# A nanobody interface on a Pseudomonas DUF2511 protein

The surface under review belongs to a DUF2511 domain-containing protein from Pseudomonas. The nanobody covers a helical face and its neighbouring loops, where nonpolar side chains lie among charged groups and exposed backbone. All structures and binding outcomes here come from computation, not experiment.

Target: MRFCLMFPAVLALAGCGGEGGVTVSHAEYGEKWPFTVEKVELACQDGPPSALAKTEDGKLYALNGSARSKASQNGWLDGRLISKPNPELPGTTMDYSEISARAMKLCPSYAG

Starting nanobody: QVQLQESGGGLVQAGGSLRLSCAAAGRTFSIFEMGWFRQAPGKEREFVGTMLWSDGSTYYADSVKGRFIISRDNAKNTVYLQMNSLKPEDTAVYYCAADLPSHVDDDDYAYWGQGTQVTVSS

A model of the two together, with the target as the first chain:
Amino acid sequence: MRFCLMFPAVLALAGCGGEGGVTVSHAEYGEKWPFTVEKVELACQDGPPSALAKTEDGKLYALNGSARSKASQNGWLDGRLISKPNPELPGTTMDYSEISARAMKLCPSYAG
Amino acid sequence: QVQLQESGGGLVQAGGSLRLSCAAAGRTFSIFEMGWFRQAPGKEREFVGTMLWSDGSTYYADSVKGRFIISRDNAKNTVYLQMNSLKPEDTAVYYCAADLPSHVDDDDYAYWGQGTQVTVSS
């Protein structure tokens, strides 16, 4: 209990947040928020760990390489489709790697 | 571009151990994830395990849990696969793969090495 409540968000993902998905939002991330939508629910499909973001309309977006490789079979979309343009590198999108890592840690195969 | 090179493959008897290495060379882009896949003759490529680069968290396929250990050397941009208690069914070409952060301008989802052969004799 104490271990989970006193640590940064990274450690809180290690099982103290429960067993469901985790919602992340523009309000939490401020100017670092990388998506064109206001919030997403994070999920992970194991075997191999596939990081996913679910938008309010129920669509799932792939956030890592394993998720992108399985996207066609699963009806997932590429996470860059909901990503804001990167003002520093025209033609690219903002970095959502930290959010991808949070999603991956939801998979039960995480060894820690 | 990131270039991956596996090494450490070879012939080993069942019950033995082997350590594979995969070194990443090229531009100094951050790595998001590095891991291992394998492919036996006539079979589809199979996930073995992976590591998140940010904190070293590892994930393993059920078939190798408890026998294989992924570790890394950040200074050398190298990931390792320690394979213990090897079985003949572990015989395969082992591939290293890497994924970069989403903001890197690259069309590929992952980079792949050329593979290294591991043969486990009964």

Numbering runs sequentially along each chain, without an antibody scheme. Initially, the binder's CDR1 meets the helix around target Ser97 and Met104, CDR2 reaches Pro49, Lys105 and Tyr110, and CDR3 spans from Arg68 to Asp95. Each step mutates the template, the best binder so far, and is compared with it.

## CDR3 between target Arg68 and Asp95

Step 1. Per the model, p.Ser102Trp + p.Tyr109Ser probably impairs recognition of the target. In the template, Ser102 hydrogen-bonds to target Asp95 and the Tyr96 backbone, while Tyr109 rests against target Arg68. The variant cannot be placed reliably. Crowding a polar site and removing a ring are both plausible causes.

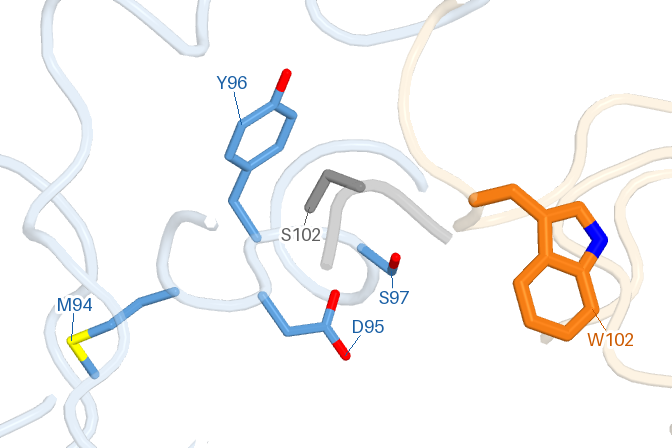
p.Ser102Trp overlaid on the template pose near target Asp95, Tyr96 and Ser97, with the old side chain gray, the new one orange and target residues blue. Only one of the repeated predictions is pictured each time, with dashes for its possible hydrogen bonds; a bond that most other predictions lack is treated as absent in the text.

Step 2. Within the binder, the p.Asp105Thr + p.Tyr109Asp change decreases predicted affinity. Position 105 only grazes the target before and after. Asp109 gives up the contact with target Arg68 despite its complementary charge, the pose shifts, and CDR2 loses hydrogen bonds to the target backbone. Charge alone seems a poor substitute for the ring.

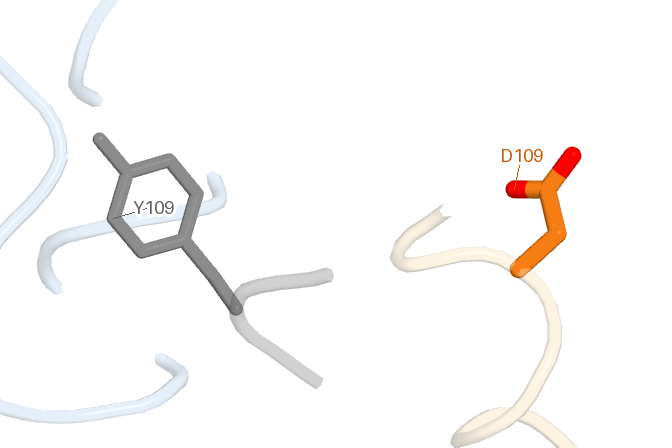
p.Tyr109Asp with the old binder overlaid on the new pose and no target residue near enough to draw.

Step 3. Introduced into this binder, p.Asp99Thr + p.Tyr109His is a large predicted setback, with no dependable pose. Asp99 normally forms a salt bridge with target Arg68 and a hydrogen bond to the Gly65 backbone. Threonine cannot supply that charge, and histidine offers less surface than tyrosine, so both may weaken the same site.

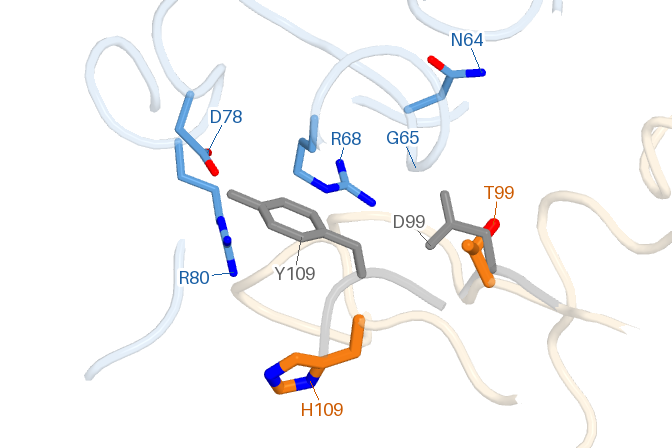
p.Asp99Thr + p.Tyr109His overlaid on the template pose near target Asn64, Gly65 and Arg68.

Step 4. Per the model, p.Asp105Thr + p.Tyr109Trp probably enhances recognition, and it becomes the template. The Thr105 backbone bonds to target Arg80. Trp109 lies over target Gly65 instead of Arg68, and glycine's lack of a side chain plausibly makes room for a broad ring. Binder Glu33, Thr50 and Leu52 also pick up target Tyr110. This variant differs from step 2 only at 109, so tryptophan outperforms aspartate there, though threonine's share of the gain is unknown.

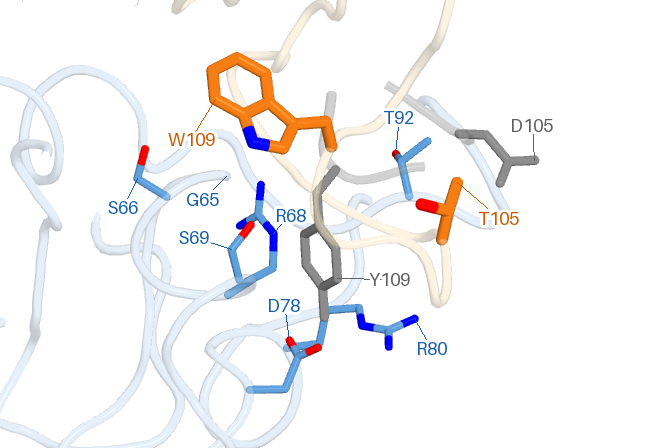
p.Asp105Thr + p.Tyr109Trp beside target Gly65, Arg68 and Arg80.

Step 5. The p.Ser102Thr + p.Asp108His change lowers the binder's predicted affinity. Ser102, by now bonded to the target Thr93 backbone, gives way to a threonine that bonds there through its own backbone and touches Asp95. His108 stays against target Arg68 and Ser69 but loses the hydrogen bond to Ser69. Binder His103 also leaves Arg68, suggesting a disturbed loop.

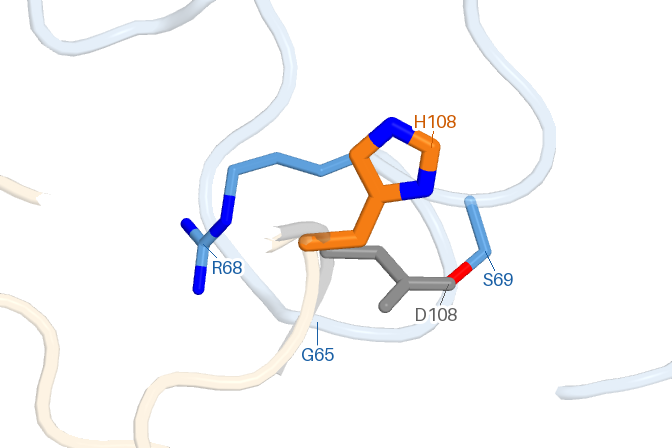
p.Asp108His beside target Gly65, Arg68 and Ser69.

Step 6. In this binder, p.Pro101Gly + p.Asp108Pro is a predicted improvement and is carried forward. Gly101 keeps the backbone pairing with target Tyr96 but releases Ser97. Pro108 retains the backbone bond to target Arg68 and still touches Ser69, without the hydrogen bond, so that bond looks dispensable. The contacts do not explain the gain; moving a rigid residue along the loop may favor its bound shape.

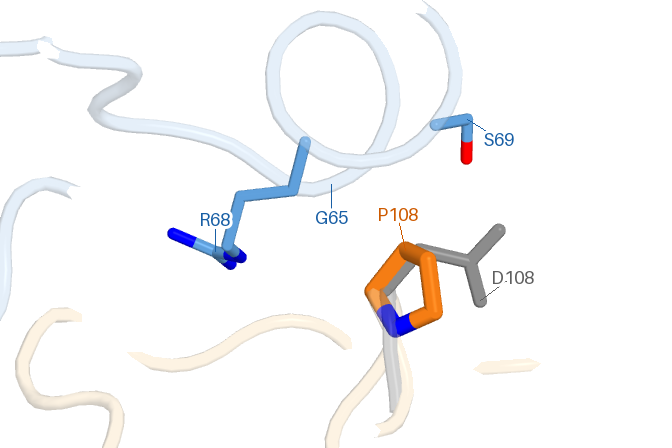
p.Asp108Pro beside target Gly65, Arg68 and Ser69.

## CDR2 around target Met104 and Tyr110

Step 7. According to the model, p.Leu52Asp + p.Ser57Val probably impairs recognition. Leu52 covers target Met104 and Tyr110, whereas Asp52 only hydrogen-bonds to Tyr110. Val57 still touches that ring but lacks the hydroxyl that bonded to target Lys105. New bonds from binder Glu33 to target Gly65 and Ser66 apparently do not compensate.

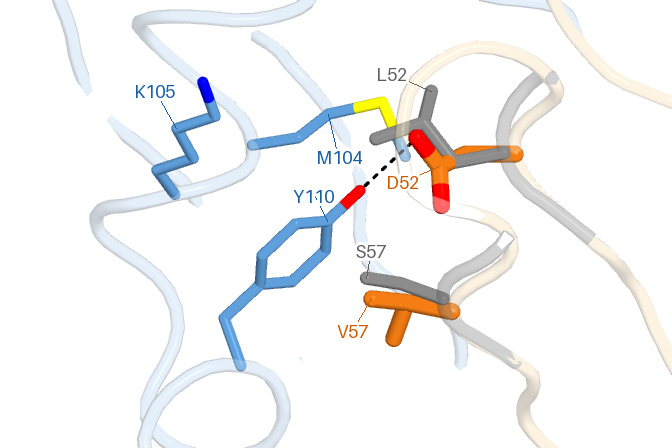
p.Leu52Asp + p.Ser57Val beside target Met104, Lys105 and Tyr110.

Step 8. The p.Leu52Gly + p.Tyr59Arg change sharply decreases predicted affinity, leaving the pose uncertain. The template's Tyr59 bridges the target's Gly47–Pro49 loop and Ser109–Tyr110, a surface suited to a flat ring. Replacing it with a flexible cation while deleting the leucine side chain probably dismantles much of CDR2's nonpolar contact.

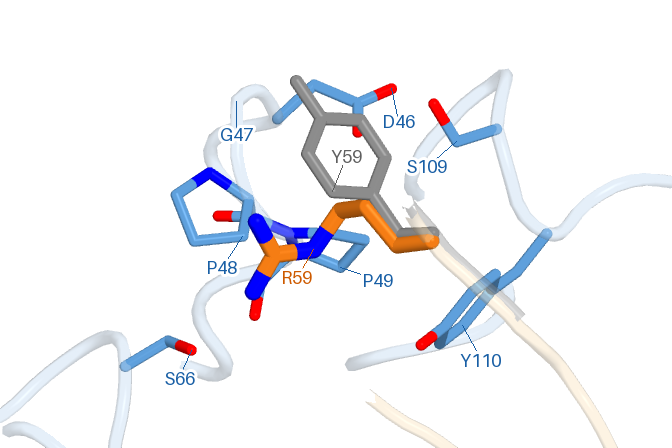
p.Tyr59Arg overlaid on the template pose near target Pro48, Pro49 and Tyr110.

## The charged sites and the CDR3 backbone

Step 9. Introduced together, p.Asp99Glu + p.Trp109Leu is a major setback for predicted binding. Glu99 preserves aspartate's contacts with target Asn64, Gly65 and Arg68. Leu109 leaves target Gly65 for Arg68 and Arg80, and binder Glu33 loses its bond to target Asn64. The missing ring is a likely cause, although the longer acid could also displace its neighbours.

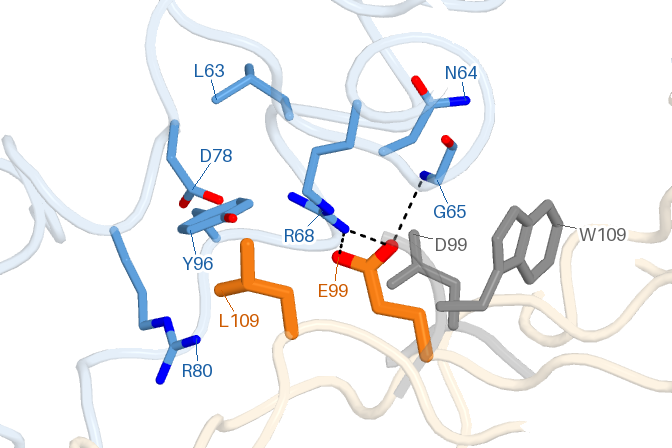
p.Asp99Glu + p.Trp109Leu among target Asn64, Gly65, Arg68 and Arg80.

Step 10. Per the model, p.Gly101Ala + p.Val104Pro probably weakens recognition. Ala101 touches target Ser97 but loses the backbone pairing with Tyr96. Val104 has a backbone bond to target Arg80 and leans on Thr92, while Pro104 merely brushes Arg80 and Gly91. Both mutations restrict backbone angles, which may pull the loop away from its partners.

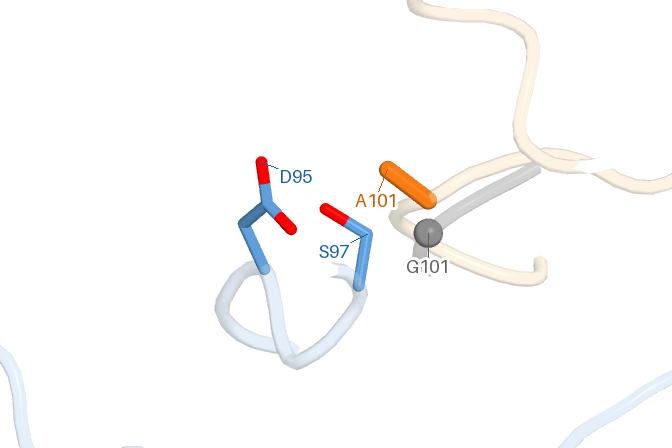
p.Gly101Ala beside target Asp95 and Ser97.

Step 11. Within the binder, p.Asp55Glu + p.Asp106Trp reduces expected affinity. Glu55 keeps the salt bridge to target Lys105, but binder Ser57 loses its bond to that lysine. Trp106 exchanges a salt bridge with target Arg80 for contact with Asp78, Arg80 and Leu81. Added bulk may suit this charged edge poorly.

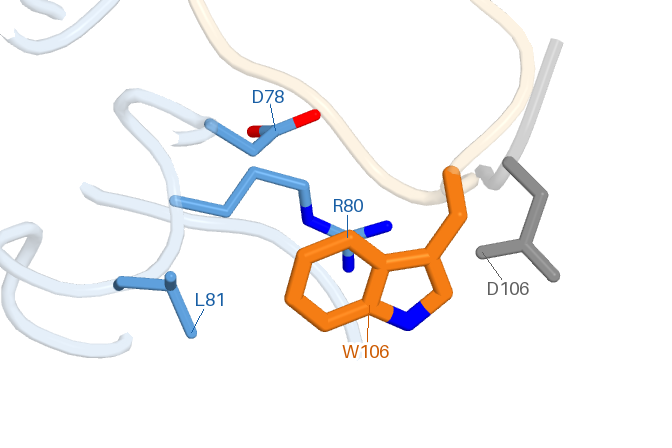
p.Asp106Trp beside target Asp78, Arg80 and Leu81.

Step 12. Here, p.Leu52Glu + p.Asp106Glu is predicted to be roughly neutral, and the template stays. Glu52 retains leucine's contacts with target Met104 and Tyr110, presumably through the extra methylene that aspartate lacks. Glu106 drops the salt bridge to target Arg80, and binder Gly101 unpairs from target Tyr96. Either these losses are affordable or binder Glu33's new bonds to target Gly65 and Ser66 offset them.

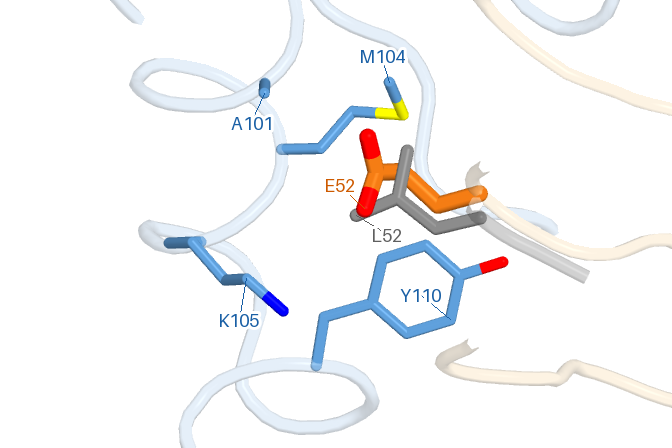
p.Leu52Glu beside target Ala101, Met104, Lys105 and Tyr110.

## The patch between target Pro49 and Tyr110

Step 13. The model suggests that p.Tyr59Val + p.Pro108Thr severely impairs recognition. Val59 keeps target Pro49, Ser109 and Tyr110 but falls short of Gly47 and Pro48. Thr108 reproduces proline's contacts, yet binder Gly101 and His103 detach from target Tyr96 and Arg68. Shorter reach in CDR2 and a looser CDR3 could both contribute.

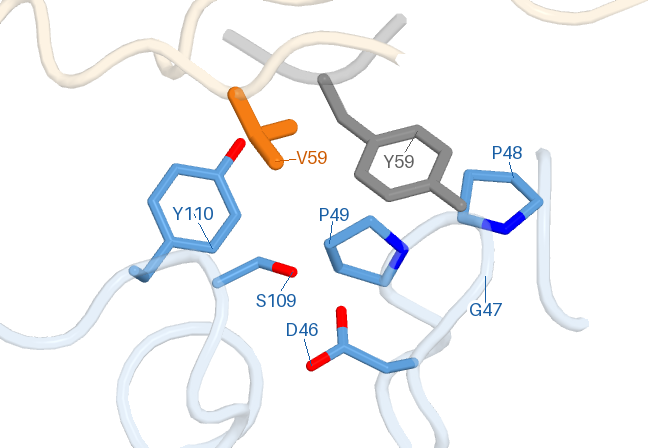
p.Tyr59Val beside target Gly47, Pro48, Pro49 and Tyr110.

Step 14. The p.Tyr59Lys + p.Asp106Glu change greatly decreases predicted affinity. Lys59 touches target Pro49 and bonds to the backbone of target Pro108, but Tyr110 loses contact with binder positions 52, 57 and 59. Glu106 again leaves target Arg80. Since step 12 tolerates that mutation, albeit with another partner, lysine is the likelier cause.

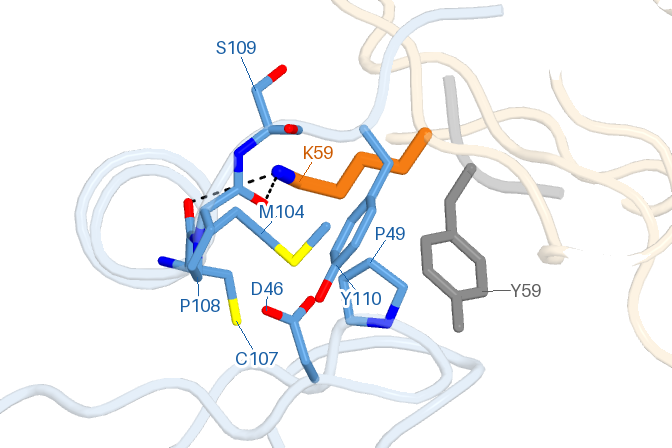
p.Tyr59Lys beside target Pro49, Pro108 and Tyr110.

## The helical face from target Ser97 to Met104

Step 15. Introduced into the template, p.Phe32Gly + p.Gly101Tyr is a large predicted setback. Gly32 abandons phenylalanine's contacts with target Asn64, Ser97, Ser100 and Ala101. Tyr101 fills much of that site but loses the backbone pairing with target Tyr96, while binder His103 and Val104 release target Arg68 and Arg80. Supplying the ring from CDR3 appears to distort that loop.

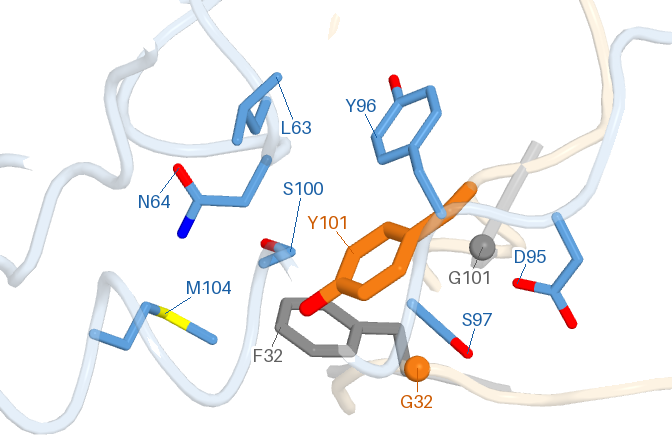
p.Phe32Gly + p.Gly101Tyr near target Asn64, Tyr96, Ser97 and Ser100.

Step 16. Per the model, p.Leu52Tyr + p.Tyr59Ala probably does serious harm to recognition, and no reliable pose emerges. Alanine is too short to span target Pro48 to Tyr110 as Tyr59 does. A ring replacing Leu52 beside target Met104 does not rescue the variant and may add crowding.

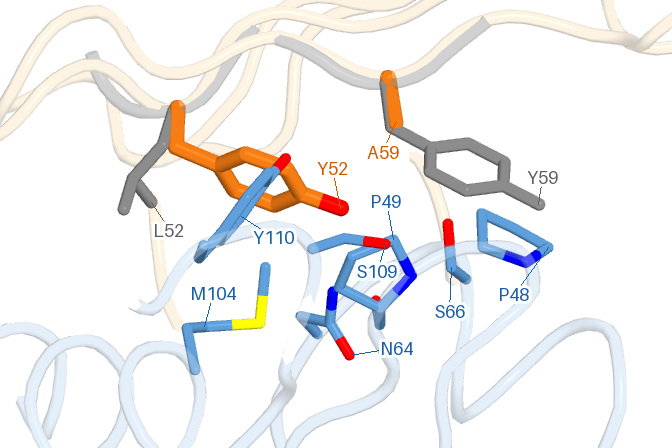
p.Leu52Tyr + p.Tyr59Ala overlaid on the template pose near target Pro49, Met104 and Tyr110.

Step 17. Within the binder, the p.Ser30Asp + p.Phe32Ile change increases predicted affinity, giving a new template. Ile32 keeps target Ser97 and Ser100 and trades Asn64 and Ala101 for Tyr96. Binder Glu33 settles against target Asn64 and Gly65, and Leu52 reaches Ala101, perhaps because isoleucine leaves more room. Ser30 has no lasting contact, and Asp30 sits near the like-charged target Asp95, so its contacts suggest no benefit. Neither mutation is tested alone.

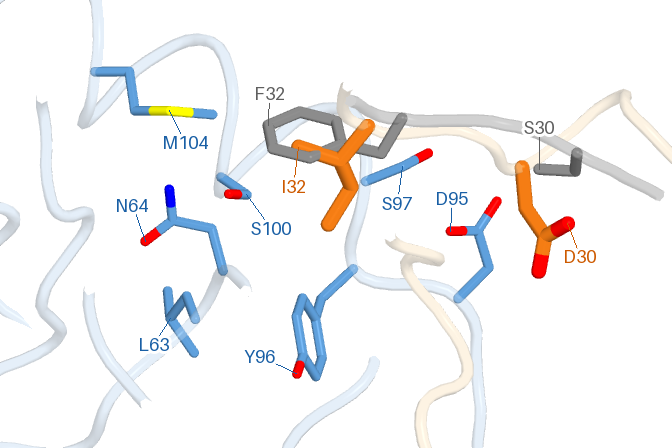
p.Ser30Asp + p.Phe32Ile near target Asp95, Tyr96, Ser97 and Ser100.

## The resulting interface

The best design overall combines steps 4, 6 and 17. Its interface is modelled with confidence, and it is predicted to bind far better than the starting nanobody.

Final nanobody: QVQLQESGGGLVQAGGSLRLSCAAAGRTFDIIEMGWFRQAPGKEREFVGTMLWSDGSTYYADSVKGRFIISRDNAKNTVYLQMNSLKPEDTAVYYCAADLGSHVTDDPWAYWGQGTQVTVSS

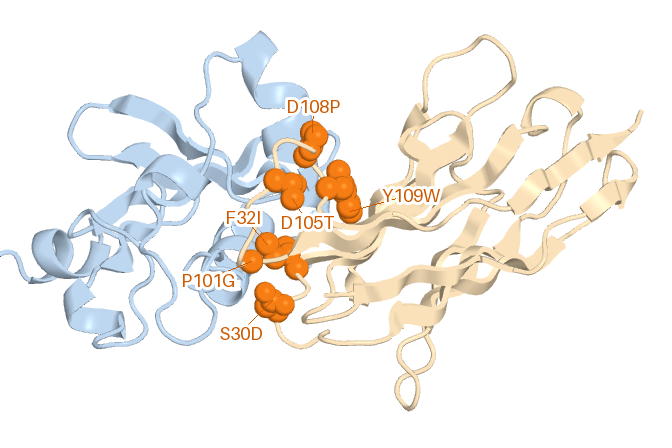
The whole final complex, with the target pale blue, the binder pale orange and side chains that differ from the start as orange spheres.

## What the target wants

Because mutations come in pairs, these preferences are inferences. The predictions favor tyrosine at binder position 59, spanning target Gly47–Pro49 and Tyr110; every variant replacing it fares far worse. They also favor Asp99 against target Arg68, with a broad aromatic at 109, preferably tryptophan over Gly65.

Along the helix, they favor a hydrophobic residue such as isoleucine at binder position 32, and leucine or a similarly long side chain at 52 against target Met104 and Tyr110. Binder Asp55 and Ser57 supply polar partners for target Lys105, and Glu33 does so for Asn64. In CDR3, the favored combination is Gly101, Ser102, Val104 and Pro108, which presents backbone to target Tyr96, Arg80 and Arg68. The salt bridge from binder Asp106 to Arg80 looks more negotiable.

The predictions argue against small or positively charged residues at binder position 59, smaller side chains at 109, glycine at 32 or 52, added bulk at 101, 102 or 106, and proline at 104.